# Reading a nanobody interface with a MarR family regulator

The target is a MarR family transcriptional regulator from Pseudomonadota.

Target sequence: MSTGFYKTMPEVDGRKRCVVGIRGQTEDPAYPVDIWFDSLKSVANVLSIENQQLLKIIAEYEPKTITELAALTGRAVSNVSRTLKTLKKYDLVTLIRSKNTLSARINHQEFVVVINNEK

Starting nanobody, numbered sequentially along its chain: QVQLQESGGGLVQAGGSLRLSCAASGYTSGIINMGWYRQAPGKEREFVAAINIDLLPFYADSVKGRFTISRDNAKNTVYLQMNSLKPEDTAVYYCAAVRPRGYNPSIYWGQGTQVTVSS

Folding the sequences together gives this model.
């Protein structure tokens, strides 16, 4: 095990982990922060179990429409749409419009939440 | 494992009706959604309709108003009533059952049943 591991964010198969910072709790981070949140509570709400399952379904099954995504999750279309807007706000998904359809693509598969109280 | 047994496909004239059935058996615990995809020759498999365990239906725009999905939770069986059939509805219809939660979200597929709509 190497302590140098924490100074350079490790890559897995050439892919970066998404570094999540929390304002007021991520001070002078050892790694560049990809996404900032205002609080740990907002991280927990946005990266909830339900939303992580949604992201996994998007990644694995690549639904072509929001209706298909809602069907795969069993959640109402309005609920999924609202969640996708939130996830887009935090750069966790990209919404792709293709003529008469809207679909989603995930931007990140792995996350590291950095909390330190130094200095 | 989940097994899906489809029935009700066949040949019908344009403007006619068909009713598809799909019964799920085996390890059905955790199956929340059941529904239908279809695939015409040379085309990608596309979402048609689904219904969740709370009986909330989902329809692709191309079939909305013409197809009605229903479900008998006690029998783990889903039905697709297809009215006002058009030649473009011709496809192999695949039953799908979705276990969207847990460690490995899963979609289970039936063997498909042919629907042919003649002009």
């Amino acid at each position: 095990m190497s302590t140098g591991f924490y100074k350079t964010m490790p890559e897995v198969d050439g892919r970066k982990r998404c570094v999540v910072g929390i304002r007021g709790q991520t001070e002078d981070p050892a790694y560049p922060v990809d996404i900032w949140f205002d609080s740990l509570k907002s991280v927990a709400n946005v990266l909830s179990i339900e939303n992580q399952q949604l992201l996994k379904i998007i990644a694995e099954y690549e639904p072509k429409t929001i209706t298909e995504l809602a069907a795969l999750t069993g959640r109402a279309v309005s609920n999924v749409s609202r969640t996708l807007k939130t996830l887009k706000k935090y750069d966790l998904v990209t919404l792709i419009r293709s003529k008469n359809t809207l679909s989603a693509r995930i931007n990140h598969q792995e996350f590291v939440v950095v909390i330190n109280n130094e200095k | 494992q989940v097994q899906l047994q489809e029935s009700g496909g066949g040949l019908v004239q344009a403007g006619g009706s068909l009713r598809l059935s799909c019964a799920a058996s085996g390890y059905t615990s955790g199956i929340i959604n059941m529904g239908w995809y279809r695939q015409a020759p040379g085309k990608e498999r596309e979402f048609v309709a689904a219904i969740n365990i709370d009986l909330l239906p989902f329809y692709a725009d191309s079939v909305k108003g013409r197809f009605t999905i229903s479900r008998d939770n006690a029998k783990n069986t889903v039905y697709l009533q297809m009215n006002s059939l058009k030649p473009e509805d011709t496809a192999v219809y695949y039953c799908a059952a979705v276990r969207p939660r847990g460690y490995n979200p899963s979609i289970y597929w039936g063997q498909g049943t042919q629907v042919t709509v003649s002009s």

Every structure here is computed, and every statement about binding is inferred from those models rather than measured.

## The CDR2 patch and the CDR3 loop

Q: What does I32E+L56R+F58S do to the starting nanobody, our first template?

A: Predicted binding is far weaker. In the template, binder Leu56 rests on target Ala76, binder Phe58 covers target Ala70, Ala71, Gly74 and Arg75, and binder Ile32 has no steady partner. The variant cannot be placed on the target with confidence. Stripping two hydrophobic side chains from CDR2 is a plausible cause, though the three mutations cannot be separated.

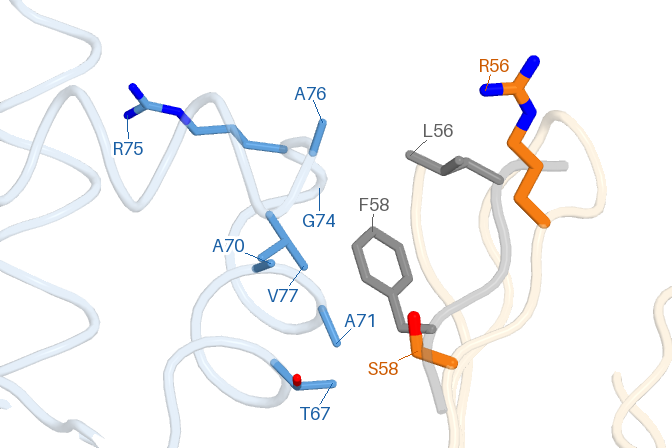
F58S and L56R, with old side chains in gray, new ones in orange and target residues, including Ala70, Ala71 and Ala76, in blue. Here and below, any dashes link polar atoms that lie close in one sampled model; only those that persist from model to model count as bonds in the text.

Q: How does Y103F+N104Y+P105T, in CDR3, compare?

A: It is predicted to bind better and becomes the template. Binder Tyr103 made a backbone hydrogen bond to target Lys56, whereas Phe103 lies against target Ile49, Gln52 and Lys56. Binder Tyr104 only grazes that lysine, as the asparagine did. Binder Thr105 keeps target Ile57 and a backbone bond to Tyr61 but gives up Lys56, and binder Asn33 loses its bond to target Leu72. The broader packing at 103 may outweigh these losses.

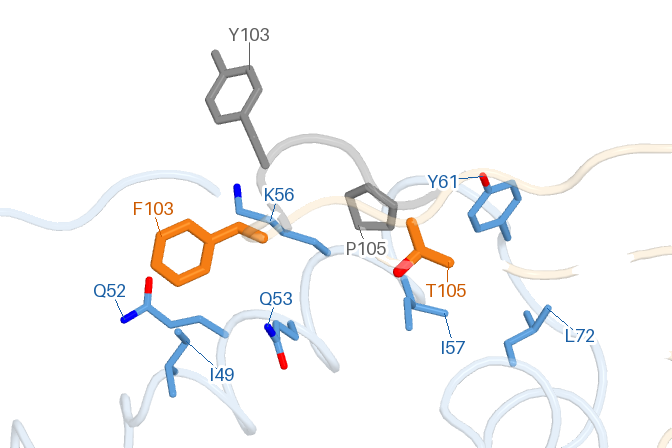
P105T and Y103F beside target Ile49, Gln52, Lys56, Ile57 and Tyr61.

Q: What follows from F58H+I107M?

A: The variant is predicted to bind worse. Binder His58 still touches target Ala70 and Ala71, but trades packing on Gly74 and Arg75 for a hydrogen bond to the Arg75 backbone. Binder Met107 meets target Tyr61 and Leu72 just as isoleucine did. A smaller, more polar ring may suit the alanine patch less well, although the flexible methionine could also contribute.

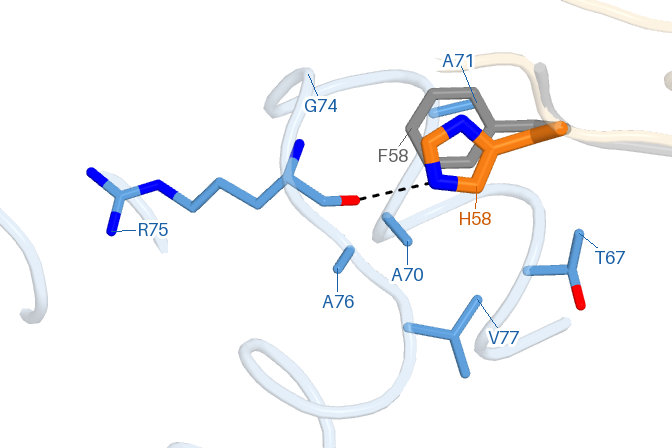
F58H with target Ala70, Ala71, Gly74 and Arg75.

Q: And F103L+T105H+I107K, all within CDR3?

A: This is expected to be a much weaker binder. Binder Leu103 keeps target Ile49 and Lys56 but loses Gln52, while binder His105 repeats the threonine's contacts. Binder Lys107 stays on target Tyr61 and Leu72 and adds a backbone bond to the tyrosine. Such small shifts hardly explain the drop; a charge against nonpolar side chains, or bulk at 105, may be costly.

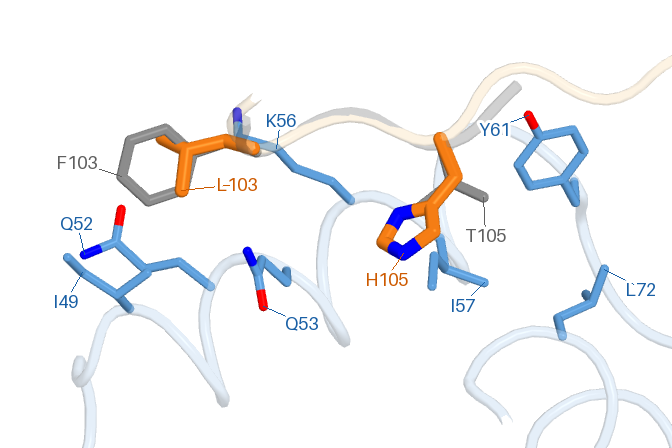
T105H and F103L near target Ile49, Lys56, Ile57 and Tyr61.

Q: What happens with P100F+T105P?

A: Predicted binding is stronger, and both mutations join the template. Binder Pro100 had no steady contact, but Phe100 reaches target Gln53, Ile57 and Thr73. The restored binder Pro105 packs against target Lys56, Ile57 and Tyr61 without the threonine's backbone bond, and binder Ile107 slips off target Leu72. The new ring probably helps by burying more helix surface, though the proline may share the credit.

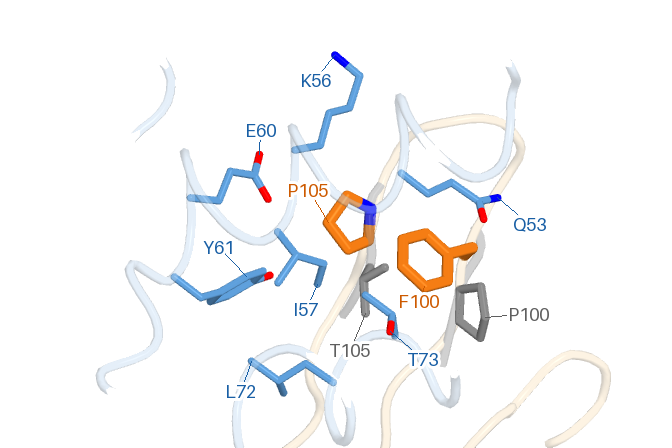
T105P and P100F with target Gln53, Lys56, Ile57, Tyr61 and Thr73.

## Around target Gly74 and the Lys56 helix

Q: How does the template respond to N52V+V98L?

A: The variant is predicted to bind far more weakly. In CDR2, Asn52 hydrogen bonds to the backbone of target Gly74, which a valine side chain can only lean on. In CDR3, Leu98 touches target Leu72 as valine did, with more bulk to accommodate. Binder Leu56 also leaves target Ala76, while binder Pro105 gains a backbone bond to target Tyr61. Either the lost polar contact or crowding could be responsible.

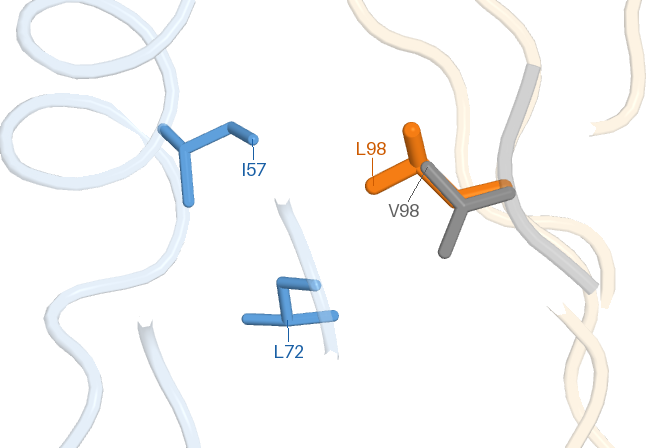
V98L next to target Ile57 and Leu72.

Q: What about larger side chains at two sites, N52H+F103W?

A: Predicted binding is weaker. Binder His52 loses the bond to target Gly74, and binder Trp103 reaches only the residues that phenylalanine already covered. CDR2 contacts rearrange: Leu55 takes over target Gly74 and Arg75 from binder Phe58, and binder Leu56 leaves target Ala76. This suggests that histidine fits poorly against the target loop.

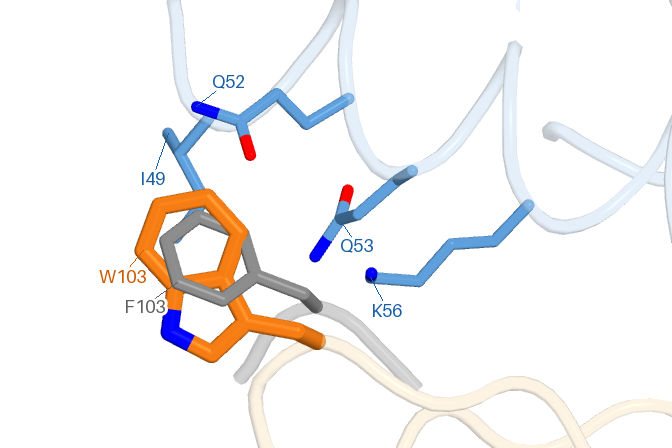
F103W against target Ile49, Gln52, Gln53 and Lys56.

Q: Where does Y59A+G102I lead?

A: It is predicted to bind much worse. Binder position 59 scarcely reaches target Thr67 with either side chain, and binder Ile102 keeps the glycine's backbone bond to target Gln53. Elsewhere, binder Pro105 loses target Tyr61 and binder Arg45 gains a backbone bond to target Lys64. The contacts offer little explanation, so the original residues may matter for loop shape.

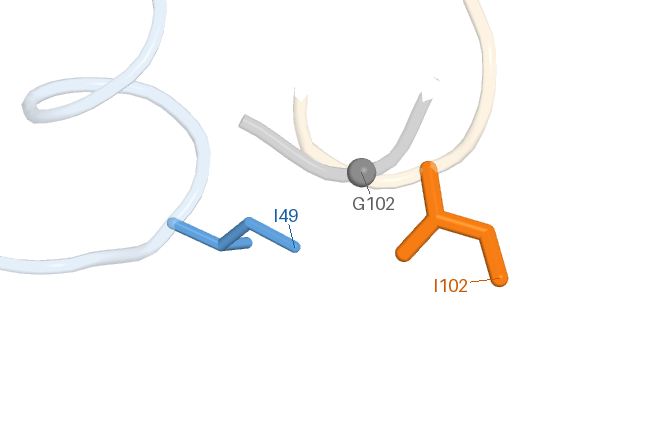
G102I near target Ile49.

Q: What is the effect of P105L+I107Y?

A: A far weaker binder is expected. Binder Leu105 holds only target Ile57, losing Lys56 and Tyr61, and binder Tyr107 finds nothing beyond the isoleucine's contact with target Tyr61. Binder Phe103 and Tyr104 both come off target Lys56, as if the added bulk displaced this stretch of CDR3.

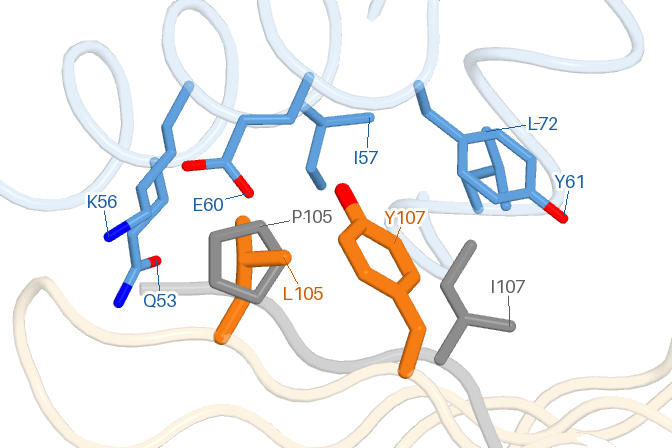
P105L and I107Y facing target Lys56, Ile57, Tyr61 and Leu72.

Q: How does F58L+F103Y fare?

A: It is predicted to bind more weakly. Binder Leu58 retains target Ala70, Ala71 and Val77 but not Gly74 or Arg75, while binder Tyr103 matches the phenylalanine's contacts. Binder Ala50 and Asn52 pick up some packing nearby. A flat ring at 58 probably spans the target's helix and loop better than leucine, though the hydroxyl at 103 may also carry a cost.

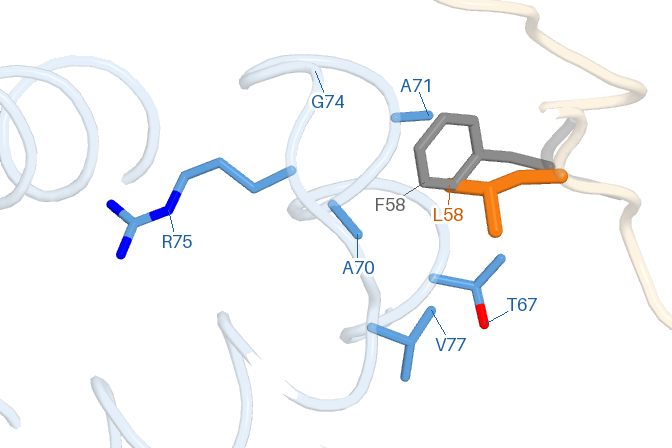
F58L with target Ala70, Ala71, Gly74, Arg75 and Val77.

Q: What does N52T+Y104G change?

A: The variant is predicted to bind worse. Binder Thr52 touches target Gly74 without hydrogen bonding to it, and binder Gly104 lacks the ring that lies on target Lys56 in this template. New packing by binder Glu44 on target Lys64, and by binder Ile107 on target Leu72, apparently does not compensate.

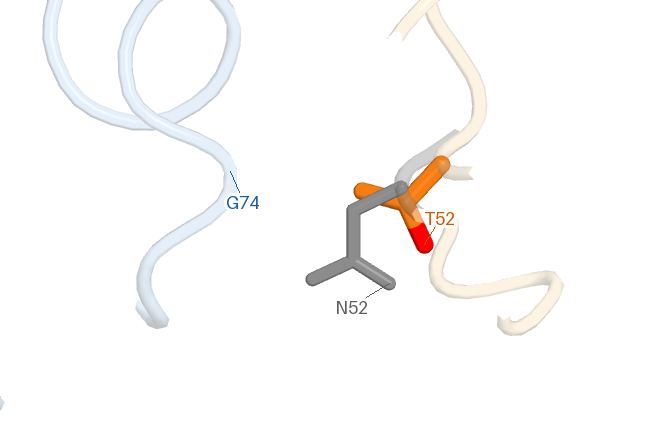
N52T beside target Gly74.

Q: Suppose three side chains become small and polar, as in A50S+L56D+Y104S?

A: Predicted binding is much weaker. Binder Ser50, like alanine, only brushes target Ala71. Binder Asp56 loses target Ala76, and binder Ser104 hardly reaches target Lys56. Two packing contacts disappear together, which likely matters because these polar replacements form no bonds to the target in return.

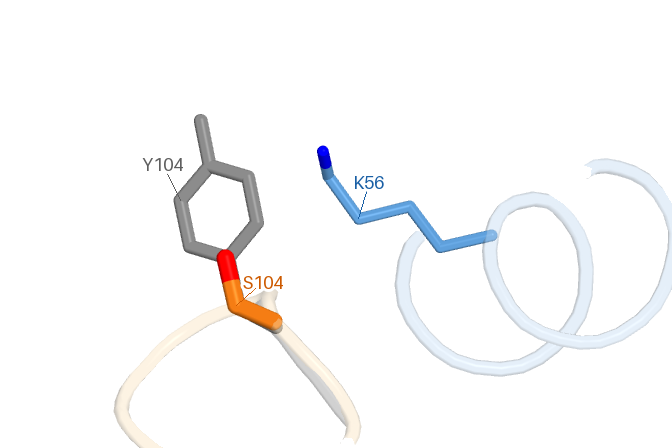
Y104S beside target Lys56.

## CDR3 positions 102 to 107, with CDR1 and CDR2

Q: What comes of A50I+P105A?

A: Predicted binding is about the same, and the template stays. Binder Ile50 now sits against target Ala71, while binder Ala105 keeps target Ile57 but loses Lys56 and Tyr61. A gain in CDR2 may offset a loss in CDR3, or neither may matter much.

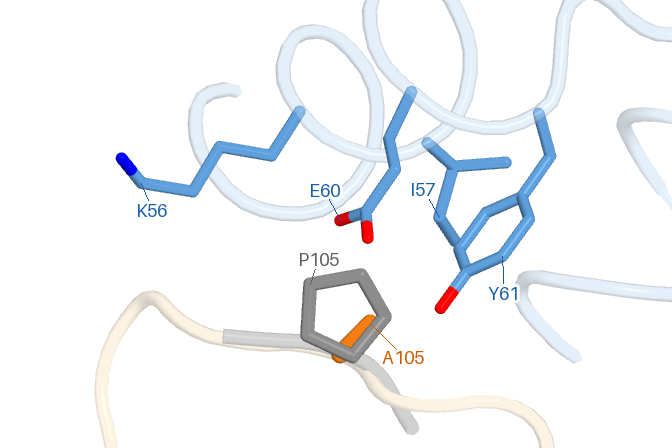
P105A with target Lys56, Ile57, Glu60 and Tyr61.

Q: And two leucines, F103L+I107L?

A: Predicted binding is essentially unchanged, so neither is carried forward. Binder Leu103 covers target Ile49 and Gln52 but not Lys56, and binder Leu107 keeps target Tyr61 while adding a backbone bond to it. Both sites seem to accept another hydrophobic side chain. This also points to His105 or Lys107 as the trouble in the earlier variant containing F103L, although the template differed.

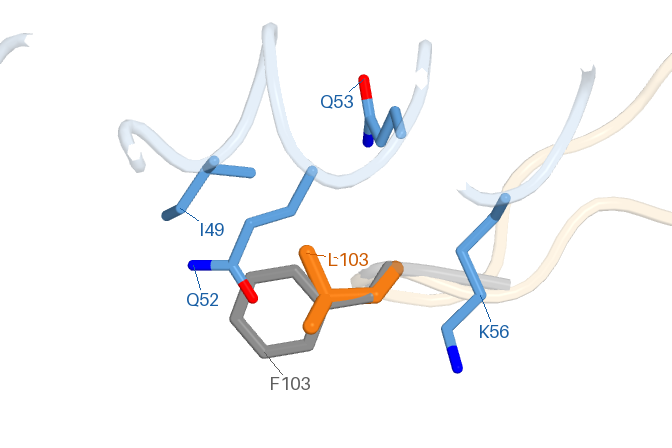
F103L against target Ile49, Gln52 and Lys56.

Q: How does N52T+F103G compare with the template?

A: It is expected to be a weaker binder. Binder Thr52 again fails to bond to target Gly74, and binder Gly103 has no side chain to lay on target Ile49, Gln52 and Lys56. The losses spread to neighbours, as binder Leu56 leaves target Ala76 and binder Gly102 loses its backbone bond to target Gln53. Both patches appear loosened.

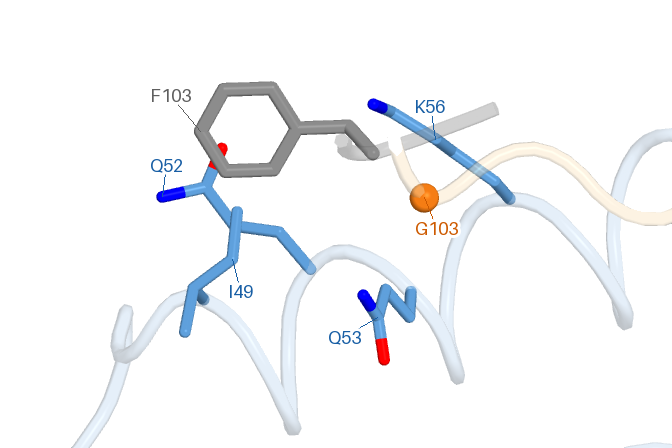
F103G near target Ile49, Gln52, Gln53 and Lys56.

Q: What does G102A+Y104L do?

A: The variant is predicted to bind more weakly. Binder Ala102 loses the backbone bond to target Gln53, and binder Leu104 only skims target Lys56, although binder Pro105 gains a backbone bond to target Tyr61. Glycine may permit a turn that other residues resist, and a broad ring may cover the lysine's long side chain better than leucine.

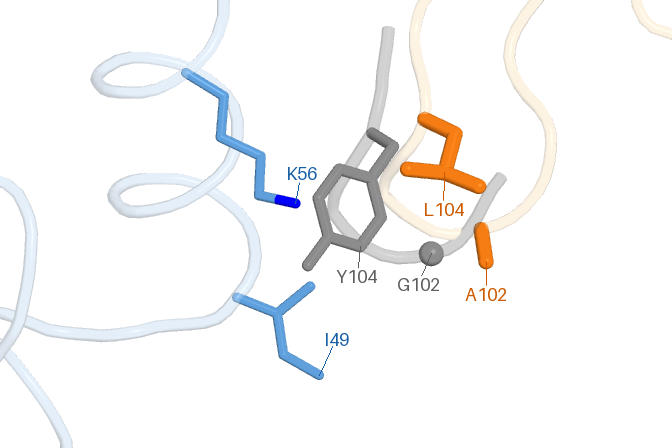
G102A and Y104L with target Ile49 and Lys56.

Q: What happens with N33L+F103T+P105M?

A: It is predicted to bind far worse. In CDR1, Leu33 replaces a hydrogen bond to the backbone of target Ala71 with packing alone. Binder Thr103 loses target Gln52 but hydrogen bonds to Lys56, and binder Met105 loses target Lys56 but adds a backbone bond to Tyr61. New hydrogen bonds need not pay for lost packing, since polar groups must shed water to form them.

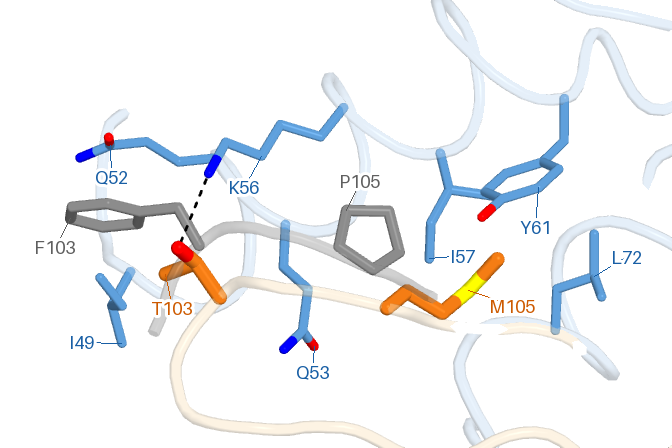
F103T and P105M alongside target Ile49, Lys56, Ile57 and Tyr61.

Q: Where does F58W+I107L stand?

A: Predicted binding is about level with the template, which is retained. Binder Trp58 covers most of the phenylalanine's patch, losing target Val77 and bonding to the Arg75 backbone. Binder Leu107 adds target Leu72 and a backbone bond to Tyr61. Meanwhile, binder Asn52 and Leu56 lose their holds on target Gly74 and Ala76, so those contacts seem replaceable when others are gained.

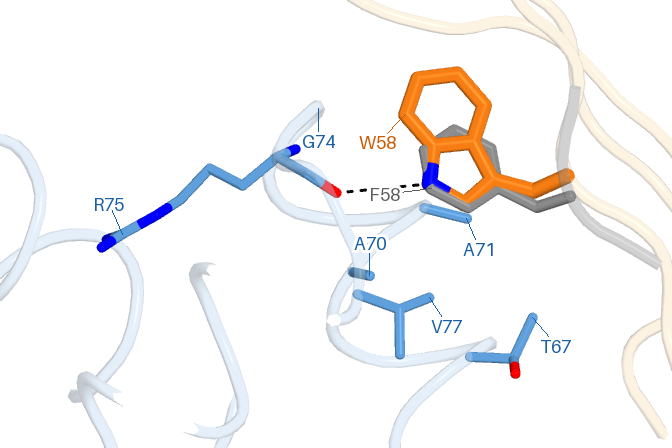
F58W with target Ala70, Ala71, Gly74, Arg75 and Val77.

Q: What is the effect of N33T+F103V?

A: The variant is predicted to bind more tightly and becomes the template. Binder Thr33 keeps the hydrogen bond to the backbone of target Ala71 and also packs against that residue. Binder Val103 reaches target Ile49, Gln52 and Lys56 despite its smaller size, while binder Phe58 loses target Gly74. Threonine's pairing of a hydroxyl with a methyl group is a plausible advantage, but neither mutation is tested alone.

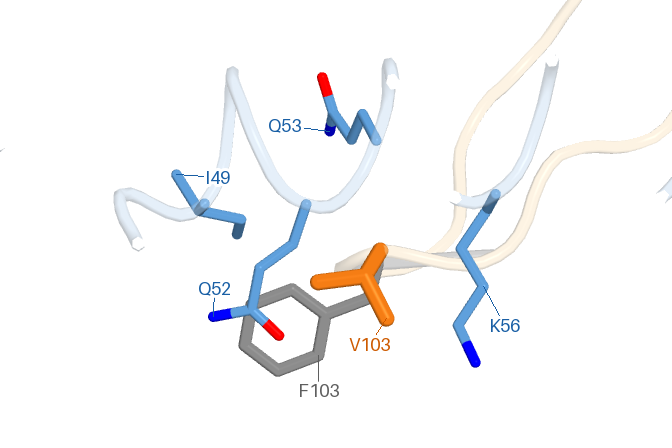
F103V against target Ile49, Gln52, Gln53 and Lys56.

## The whole interface

The best design overall carries N33T+P100F+Y103V+N104Y relative to the starting nanobody, and is predicted to bind far better than it.

Final sequence: QVQLQESGGGLVQAGGSLRLSCAASGYTSGIITMGWYRQAPGKEREFVAAINIDLLPFYADSVKGRFTISRDNAKNTVYLQMNSLKPEDTAVYYCAAVRFRGVYPSIYWGQGTQVTVSS

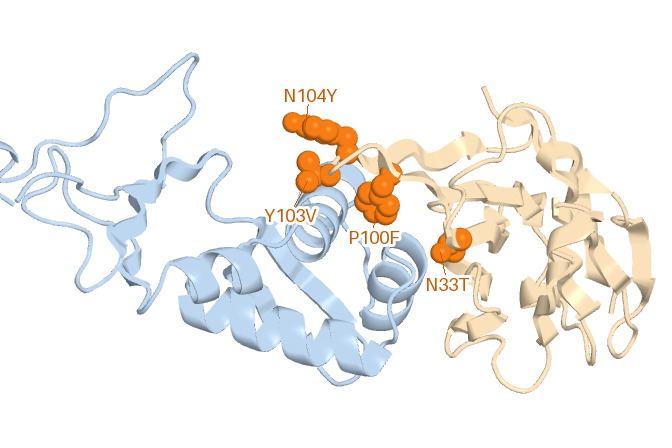
The final complex, with the target in pale blue, the binder in pale orange and side chains that differ from the start as orange spheres.

Because the mutations come in groups, preferences at single positions are inferences. Along the target surface from Ile49 to Tyr61, the predictions favor a largely hydrophobic CDR3. That means phenylalanine at binder position 100, glycine at 102, a nonpolar side chain such as valine, leucine or phenylalanine at 103, and tyrosine at 104. Binder position 105 does best with a compact residue such as proline, and 107 with isoleucine or leucine.

From target Ala70 to Val77, small side chains leave backbone accessible. Here the predictions favor short hydrogen-bonding side chains on the binder, Thr33 and Asn52, together with phenylalanine or tryptophan at 58, Leu56 and Val98. The framework contacts, binder Tyr37 and Phe47 on target Glu68 and the salt bridge from binder Glu44 to target Lys64, appear in both the starting and final designs, but those residues are never varied.

Predicted binding is weaker in variants that put a charge at binder position 56 or 107, shrink 58 or Tyr104, replace Asn52 or Gly102, or bring bulky residues to 98 or 105. Overall, the models favor close nonpolar packing, with small polar side chains placed where the target offers its backbone.